Target, a Bacillota gamma-glutamyl-gamma-aminobutyrate hydrolase family protein: MKPIIAITPNLDEELATLKHAYADCVVKAGGIPVMIPFGISENDIAQLAGLADGLLLSGGADVDPSSFGESPHRELGRVTPERDRVEFGLTREFVKRDKPIFAICRGIQVLNAALGGSLYQDIASQCPGSHQHTQKASRSHLSHTVAVEEGSLLHRIAGTGEFKVNSFHHQSIKRPAPGLRITAKSADGIVEALEGESHSFTLGVQWHPEDTAAADDVSRSLFEAFVASCRKSGKSS

Starting nanobody: QLQLVESGGGLVQAGGSMRLSCAASRNIKRLEMGWHRQAPGKQRELVAKIFYEFPDYADSVKGRFTISRDNTKNTVYLQMNSLKVEDTAVYYCAARKIWTGETYWGQGTQVTVSS

The predicted pose of the binder on its target:
């Protein structure tokens, strides 16, 4: 039986939107994608977390810095408090149940903030010496290298300690949350991956593997491993 | 192109144990490896599969069977414990490319569990 994967969409004014690439990658990896809308209660969030086998946190706009105790930086982009609320609730419920989480771009930032970590609100002004992390090349171009911690889940999936990724973000992880560890960085020290220390599968990546999965083996294997992990954890009920 | 060769089958008494092996002719790292079985007069059914470190088992074998793999030998194993007469079947090794659905099969090995 295929695992059911909850995917969080973007909230753009009155529209809940999701790039097709997220759902397509879940389908190709052998899962059933279900888009989770907004305006649902905390009880609804808990019930959905009980029904879904895995959580995919998708990309999007900035996380509200009040969630990690900071005032808005002058370069803070658009925030969506209702999206933050639903995603934080889902993240906490999936962690509590030890259900798999795969978090992409904004998703790694939500994962970290929801669990008590913090973000750099703007890399260019807060991280001196940083390289370009919002690439001007096409979304399918693998613009820079990440170095991966040996023995990490990401290292086992990638099969190498170093590979290239695309990059479309101006924020990054500052302090990892308790229970999360940094498992990849770019050459300029920007965090590119987080993993759960005691979870069966909790992985966040700062790049967009959904945009490169058609041609890139590592990108495909991330989705395939995530969906495969949802079968072993989701069957206890 | 990808060849799978099963070994380790044979006759065993109920309650016994047996280990099947499947040697692949090429690297299997990015393939979903698995075991299926077909009893006489029945359809082929999934027994166990594994992708990276993530196994999955049919309910009928959970707790009795263990799938594992050795990436350095391109080999996948099925450890079968507490065998029952209803486990009698031809066991097939399979390798699948998840993204495309393309599947490669071995020739099968007979497992016979006597009462």
């Amino acid at each position: 039986m295929k695992p059911i994967i909850a995917i969080t969409p973007n909230l753009d004014e009155e529209l809940a939107t999701l790039k097709h690439a997220y759902a397509d990658c879940v389908v190709k990896a052998g899962g059933i994608p279900v888009m989770i809308p907004f305006g649902i209660s905390e009880n609804d969030i808990a019930q959905l977390a009980g029904l879904a086998d895995g959580l995919l946190l998708s990309g999007g706009a900035d996380v509200d810095p009040s969630s990690f105790g900071e005032s808005p930086h002058r370069e803070l982009g658009r925030v969506t408090p209702e999206r933050d609320r639903v995603e934080f609730g889902l993240t906490r419920e999936f962690v509590k149940r030890d259900k798999p989480i795969f978090a992409i771009c904004r998703g790694i930032q939500v994962l970290n903030a929801a669990l008590g970590g913090s973000l750099y609100q703007d890399i260019a002004s807060q991280c001196p010496g940083s390289h370009q992390h919002t690439q001007k090349a096409s979304r399918s171009h693998l613009s820079h290298t990440v170095a991966v911690e040996e023995g990490s889940l990401l290292h086992r999936i990638a099969g190498t300690g170093e590979f290239k990724v695309n990059s479309f973000h101006h924020q990054s992880i500052k302090r990892p949350a308790p229970g999360l560890r940094i498992t990849a960085k770019s050459a300029d020290g920007i965090v590119e991956a987080l993993e759960g220390e005691s979870h069966s599968f909790t992985l966040g990546v700062q790049w967009h593997p959904e945009d490169t999965a058609a041609a890139d083996d590592v990108s495909r294997s991330l989705f395939e491993a995530f969906v495969a992990s949802c079968r072993k954890s989701g069957k206890s009920s | 192109q990808l060849q799978l060769v099963e070994s380790g089958g044979g006759l065993v008494q109920a309650g016994g144990s047996m280990r099947l092996s499947c040697a692949a002719s090429r690297n299997i790292k990015r393939l979903e490896m698995g075991w299926h079985r077909q009893a006489p007069g029945k359809q082929r059914e999934l027994v166990a599969k594994i992708f990276y470190e993530f196994p999955d088992y049919a309910d009928s074998v959970k707790g009795r069977f263990t799938i594992s793999r050795d990436n350095t030998k391109n080999t996948v194993y099925l450890q079968m414990n507490s065998l029952k007469v209803e486990d009698t079947a031809v066991y097939y090794c399979a390798a699948r490319k998840i993204w495309t659905g393309e599947t490669y099969w071995g020739q099968g090995t007979q497992v016979t569990v006597s009462s």

The site is mostly helical, spanning target residues around Cys25–Ala29, Leu153–Gly159 and Asp217–Lys235. Every structure and binding effect here comes from computation, not experiment.

Each round makes one swap in the parent, the best binder so far. Numbering is sequential along each chain, rather than by an antibody scheme.

## Round 1: R30Q

Arg30 in CDR1 hydrogen-bonds to target Ser221 and the Ile157 and Ala158 backbone, and rests against Asp217. Is binding impaired by R30Q?

Yes, severely, the prediction says. Glutamine keeps Asp217 and bonds to Arg220 and Ser221, but loses both backbone partners, probably for lack of reach.

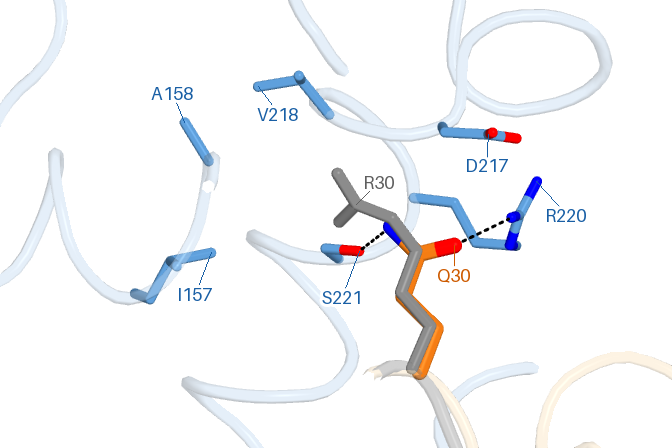
R30Q, old side chain gray and new orange, with target Ile157, Ala158 and Ser221 in blue. The close-ups each come from a single predicted structure, whose polar contacts are dashed; the text counts only contacts that most of the models share.

## Round 2: W99Q

Trp99 in CDR3 nestles among target Cys25, Lys28, Ala29, Ala213, Arg220, Phe223 and Glu224, its backbone bonding to Glu224. Does W99Q outperform the parent?

No, it is predicted to underperform. The binder shifts, and glutamine touches only Lys28, apparently unable to fill the ring's space.

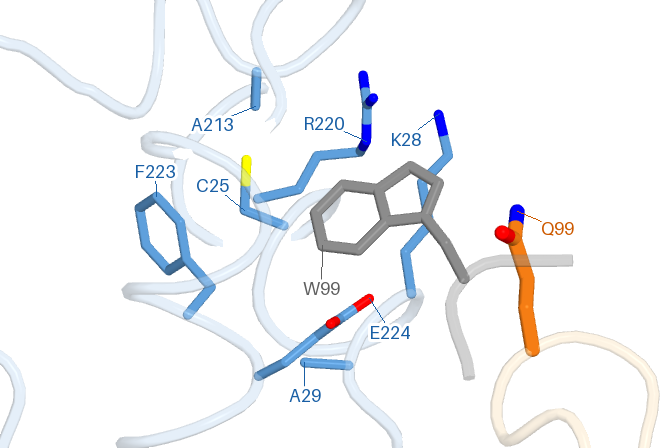
W99Q with target Cys25, Lys28 and Phe223.

## Round 3: E53K

Glu53 in CDR2 forms a salt bridge with target Arg156. Does binding get worse or better with E53K?

Much worse, by computation. No reliable pose emerges with lysine, so repulsion from Arg156 is only a plausible explanation.

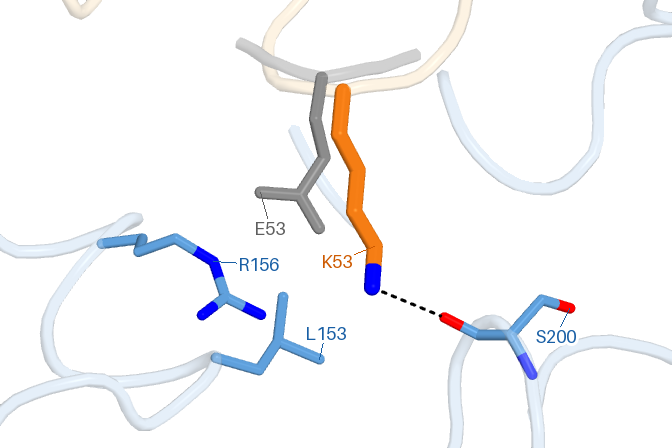
E53K with target Leu153, Arg156 and Ser200.

## Round 4: I98L

Ile98 in CDR3 lies against target Ala29 and Glu224. Is I98L an improvement?

No, it's a predicted step backward. Leucine only grazes Lys28 and Ala29, suggesting that isoleucine's branching fits this surface better.

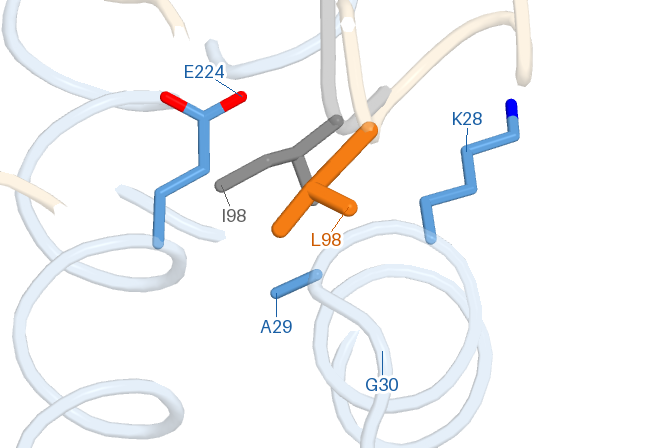
I98L with target Lys28, Ala29 and Glu224.

## Round 5: P55W

Pro55 in CDR2 makes no lasting contact with the target. Is binding impaired by P55W?

Not at all; predicted binding is enhanced, and this variant becomes the parent. Tryptophan reaches target Gly234, Lys235 and Ser236, while binder Tyr52 gains contact with Arg156. The large ring probably covers previously unused surface.

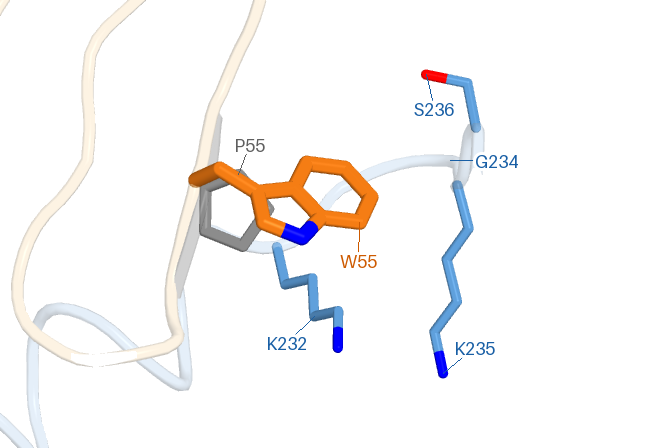
P55W with target Gly234, Lys235 and Ser236.

## Round 6: K49Q

Lys49 in CDR2 sits near another positive charge, target Arg231. Does K49Q outperform the parent?

Yes, in the model it does, and the swap is kept. Glutamine merely brushes Arg231, which now pairs with binder Glu32. Binder Phe54 gains target Leu153, though Tyr52 loses its hydrogen bond to target Ser221. Relief of repulsion is the likely benefit.

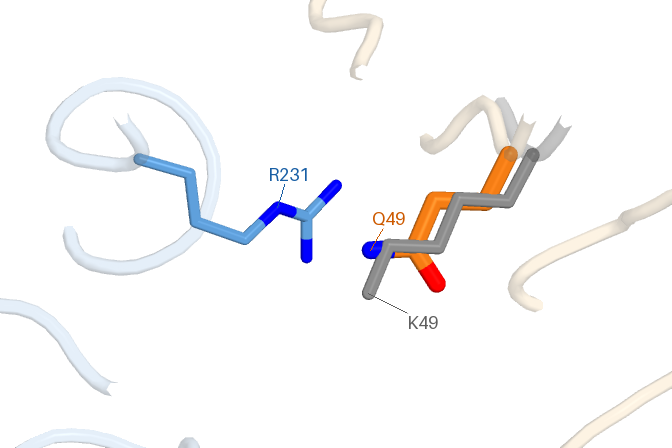
K49Q with target Arg231.

## Round 7: R30Y

Binder Arg30 still links the target's Ile157–Ala158 backbone to Ser221. Does binding get worse or better with R30Y?

Far worse, the model predicts. Tyrosine leans on Asp217 and Ser221 without hydrogen bonding. As with glutamine, the missing bonds to the backbone seem costly.

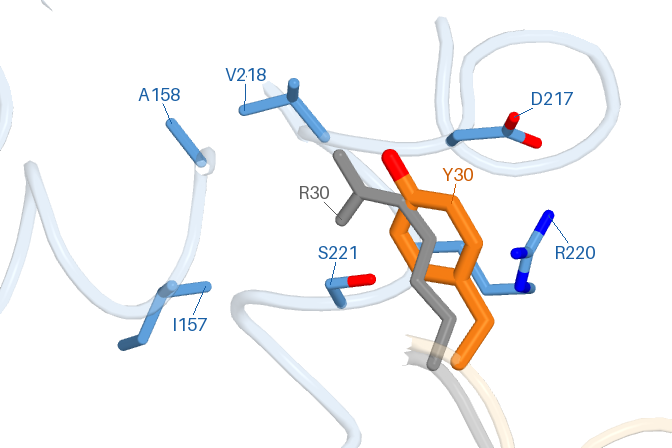
R30Y with target Ile157, Ala158, Asp217 and Ser221.

## Round 8: W99E

Binder Trp99 fills the space between the target helices bearing Lys28 and Phe223. Is W99E an improvement?

No, computed binding slips. Glutamate touches only Lys28, and binder Arg30 loses its hold on target Ile157, Ala158 and Asp217. A charge opposite to Lys28's apparently cannot replace the ring's packing.

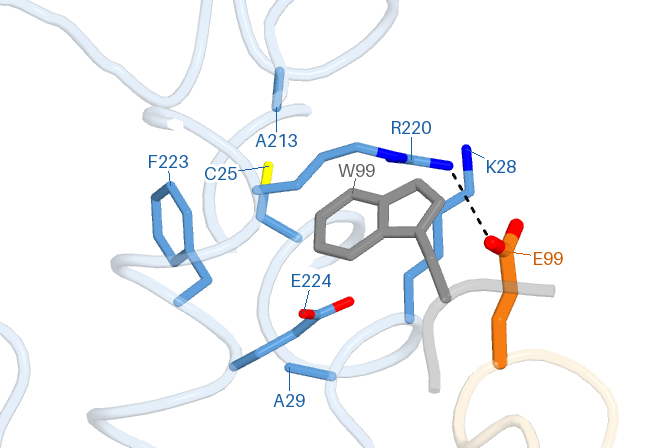
W99E with target Lys28, Arg220 and Phe223.

## Round 9: W99R

Binder Trp99 has both basic and acidic target neighbours, including Lys28 and Glu224. Is binding impaired by W99R?

Yes, it is predicted to be badly impaired. Arginine contacts only the like-charged Lys28, and binder Arg30 again loses its bonds to the target backbone. Repulsion probably compounds the lost packing.

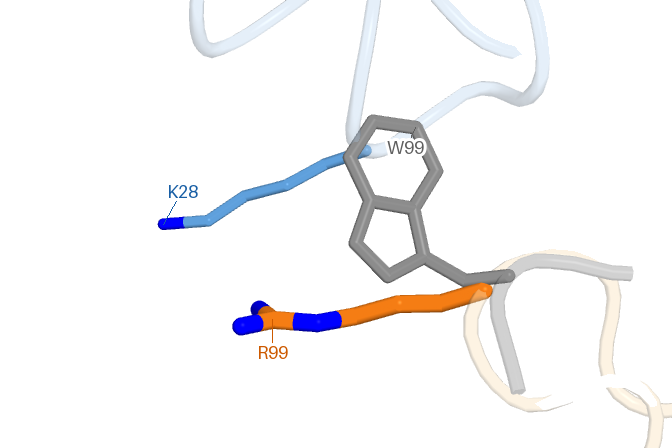
W99R with target Lys28, the old binder overlaid on the new pose.

## Round 10: Y52F

Tyr52 in CDR2 touches target Arg156, Ile157 and Ser221 and hydrogen-bonds to the Ile157 backbone. Does Y52F outperform the parent?

Yes, it is predicted to, and it becomes the new parent. Phenylalanine keeps the packing without the bond, and binder Trp55 gains target Lys232. The hydroxyl may have cost more to bury than its bond repaid.

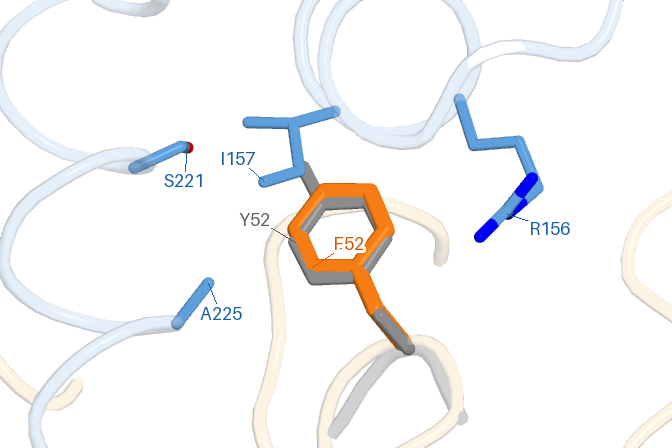
Y52F with target Arg156, Ile157 and Ser221.

## Round 11: W99Q

In this parent, Trp99 retains its original target neighbours except Ala29. Does binding get worse or better with W99Q here?

Much worse, as modelled. Glutamine now touches Lys28, Arg220 and Glu224, bonding to the last, but misses Cys25, Ala213 and Phe223. Polar contact seems a poor substitute for that hydrophobic packing.

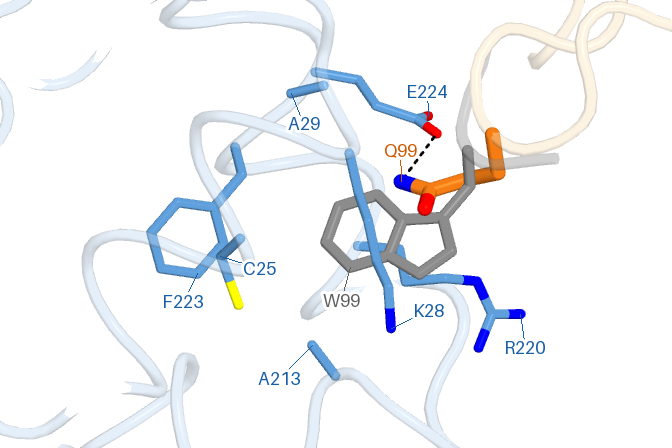
W99Q with target Lys28, Arg220, Phe223 and Glu224.

## Round 12: K29H

Lys29 in CDR1 only skims target Ala158 and Gly159. Is K29H an improvement?

No, predicted binding is on par, so the parent stays. Histidine lies loosely along target Arg156–Gly159, and binder Phe52 adds contact with Ala225. Neither lysine nor histidine appears to contribute much.

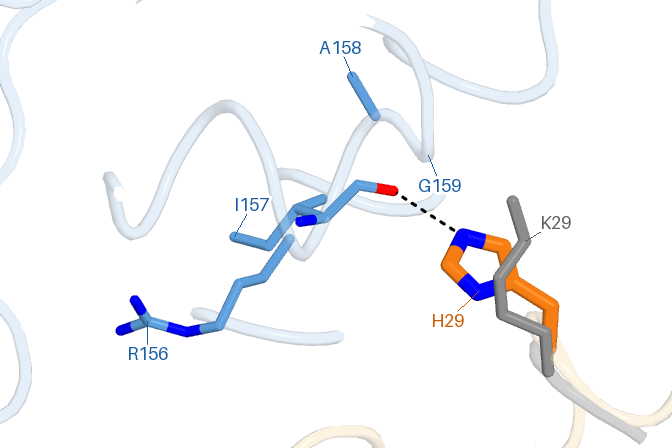
K29H with target Arg156 through Gly159.

## Round 13: F54L

Phe54 in CDR2 sits among target Leu153, Phe201, Ala225, Ala228 and Ser229. Is binding impaired by F54L?

Yes, predicted binding falls sharply. Leucine keeps only Ala228 and Ser229, and neighbouring CDR2 contacts rearrange. It is probably too small for this largely hydrophobic patch.

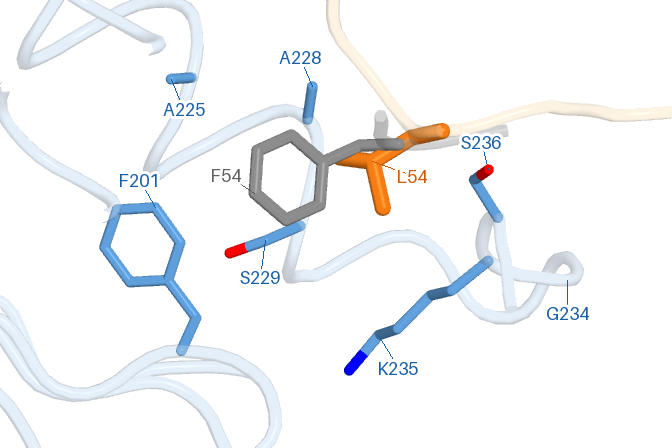
F54L with target Phe201, Ala225, Ala228 and Ser229.

## Round 14: E32D

Glu32 in CDR1 forms a salt bridge with target Arg231. Does E32D outperform the parent?

No, they perform alike in the model, and Glu32 stays. Aspartate preserves the bridge, and binder Gln49 gains a hydrogen bond to Arg231. Charge seems to matter more than length.

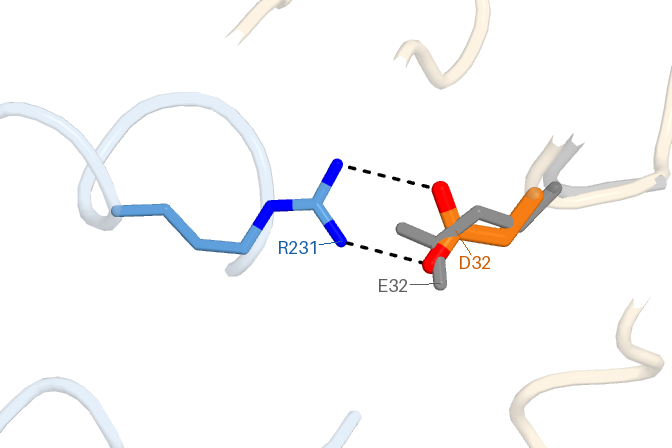
E32D with target Arg231.

## Round 15: E32R

Binder Glu32 remains paired with target Arg231. Does binding get worse or better with E32R?

Worse, according to the prediction. Arginine puts a like charge beside Arg231, and binder Phe54 and Trp55 lose some packing. These changes likely outweigh binder Glu53's new bonds to target Lys235 and Ser236.

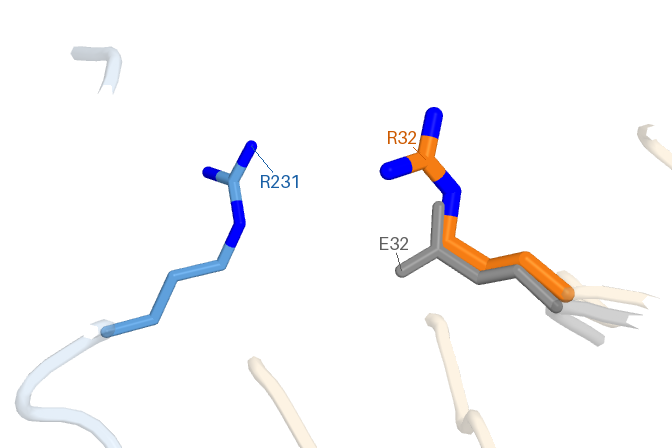
E32R with target Arg231.

## What the target wants

The best design carries K49Q, Y52F and P55W, and is predicted to bind far better than the start: QLQLVESGGGLVQAGGSMRLSCAASRNIKRLEMGWHRQAPGKQRELVAQIFFEFWDYADSVKGRFTISRDNTKNTVYLQMNSLKVEDTAVYYCAARKIWTGETYWGQGTQVTVSS

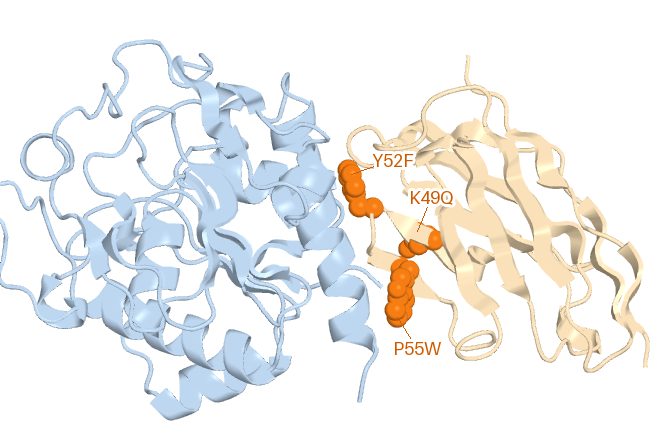
The final complex, target pale blue and binder pale orange, with side chains that differ from the start as orange spheres.

The predictions favor large aromatic anchors on the binder: Trp99 between the target's helices, and Phe54 against target Leu153 and Phe201. Around them they favor isoleucine at 98, phenylalanine over tyrosine at 52, and tryptophan at 55 near the target's C-terminus.

Among polar binder residues, they favor Arg30 bonding to the target's Ile157–Ala158 backbone, Glu53 facing Arg156, and an acid at 32 with a neutral residue at 49 beside Arg231. Binder position 29 accepts lysine or histidine. The changes they argue against are shrinking the aromatic anchors, giving up Arg30's hydrogen bonds, and placing positive charge next to target Lys28, Arg156 or Arg231.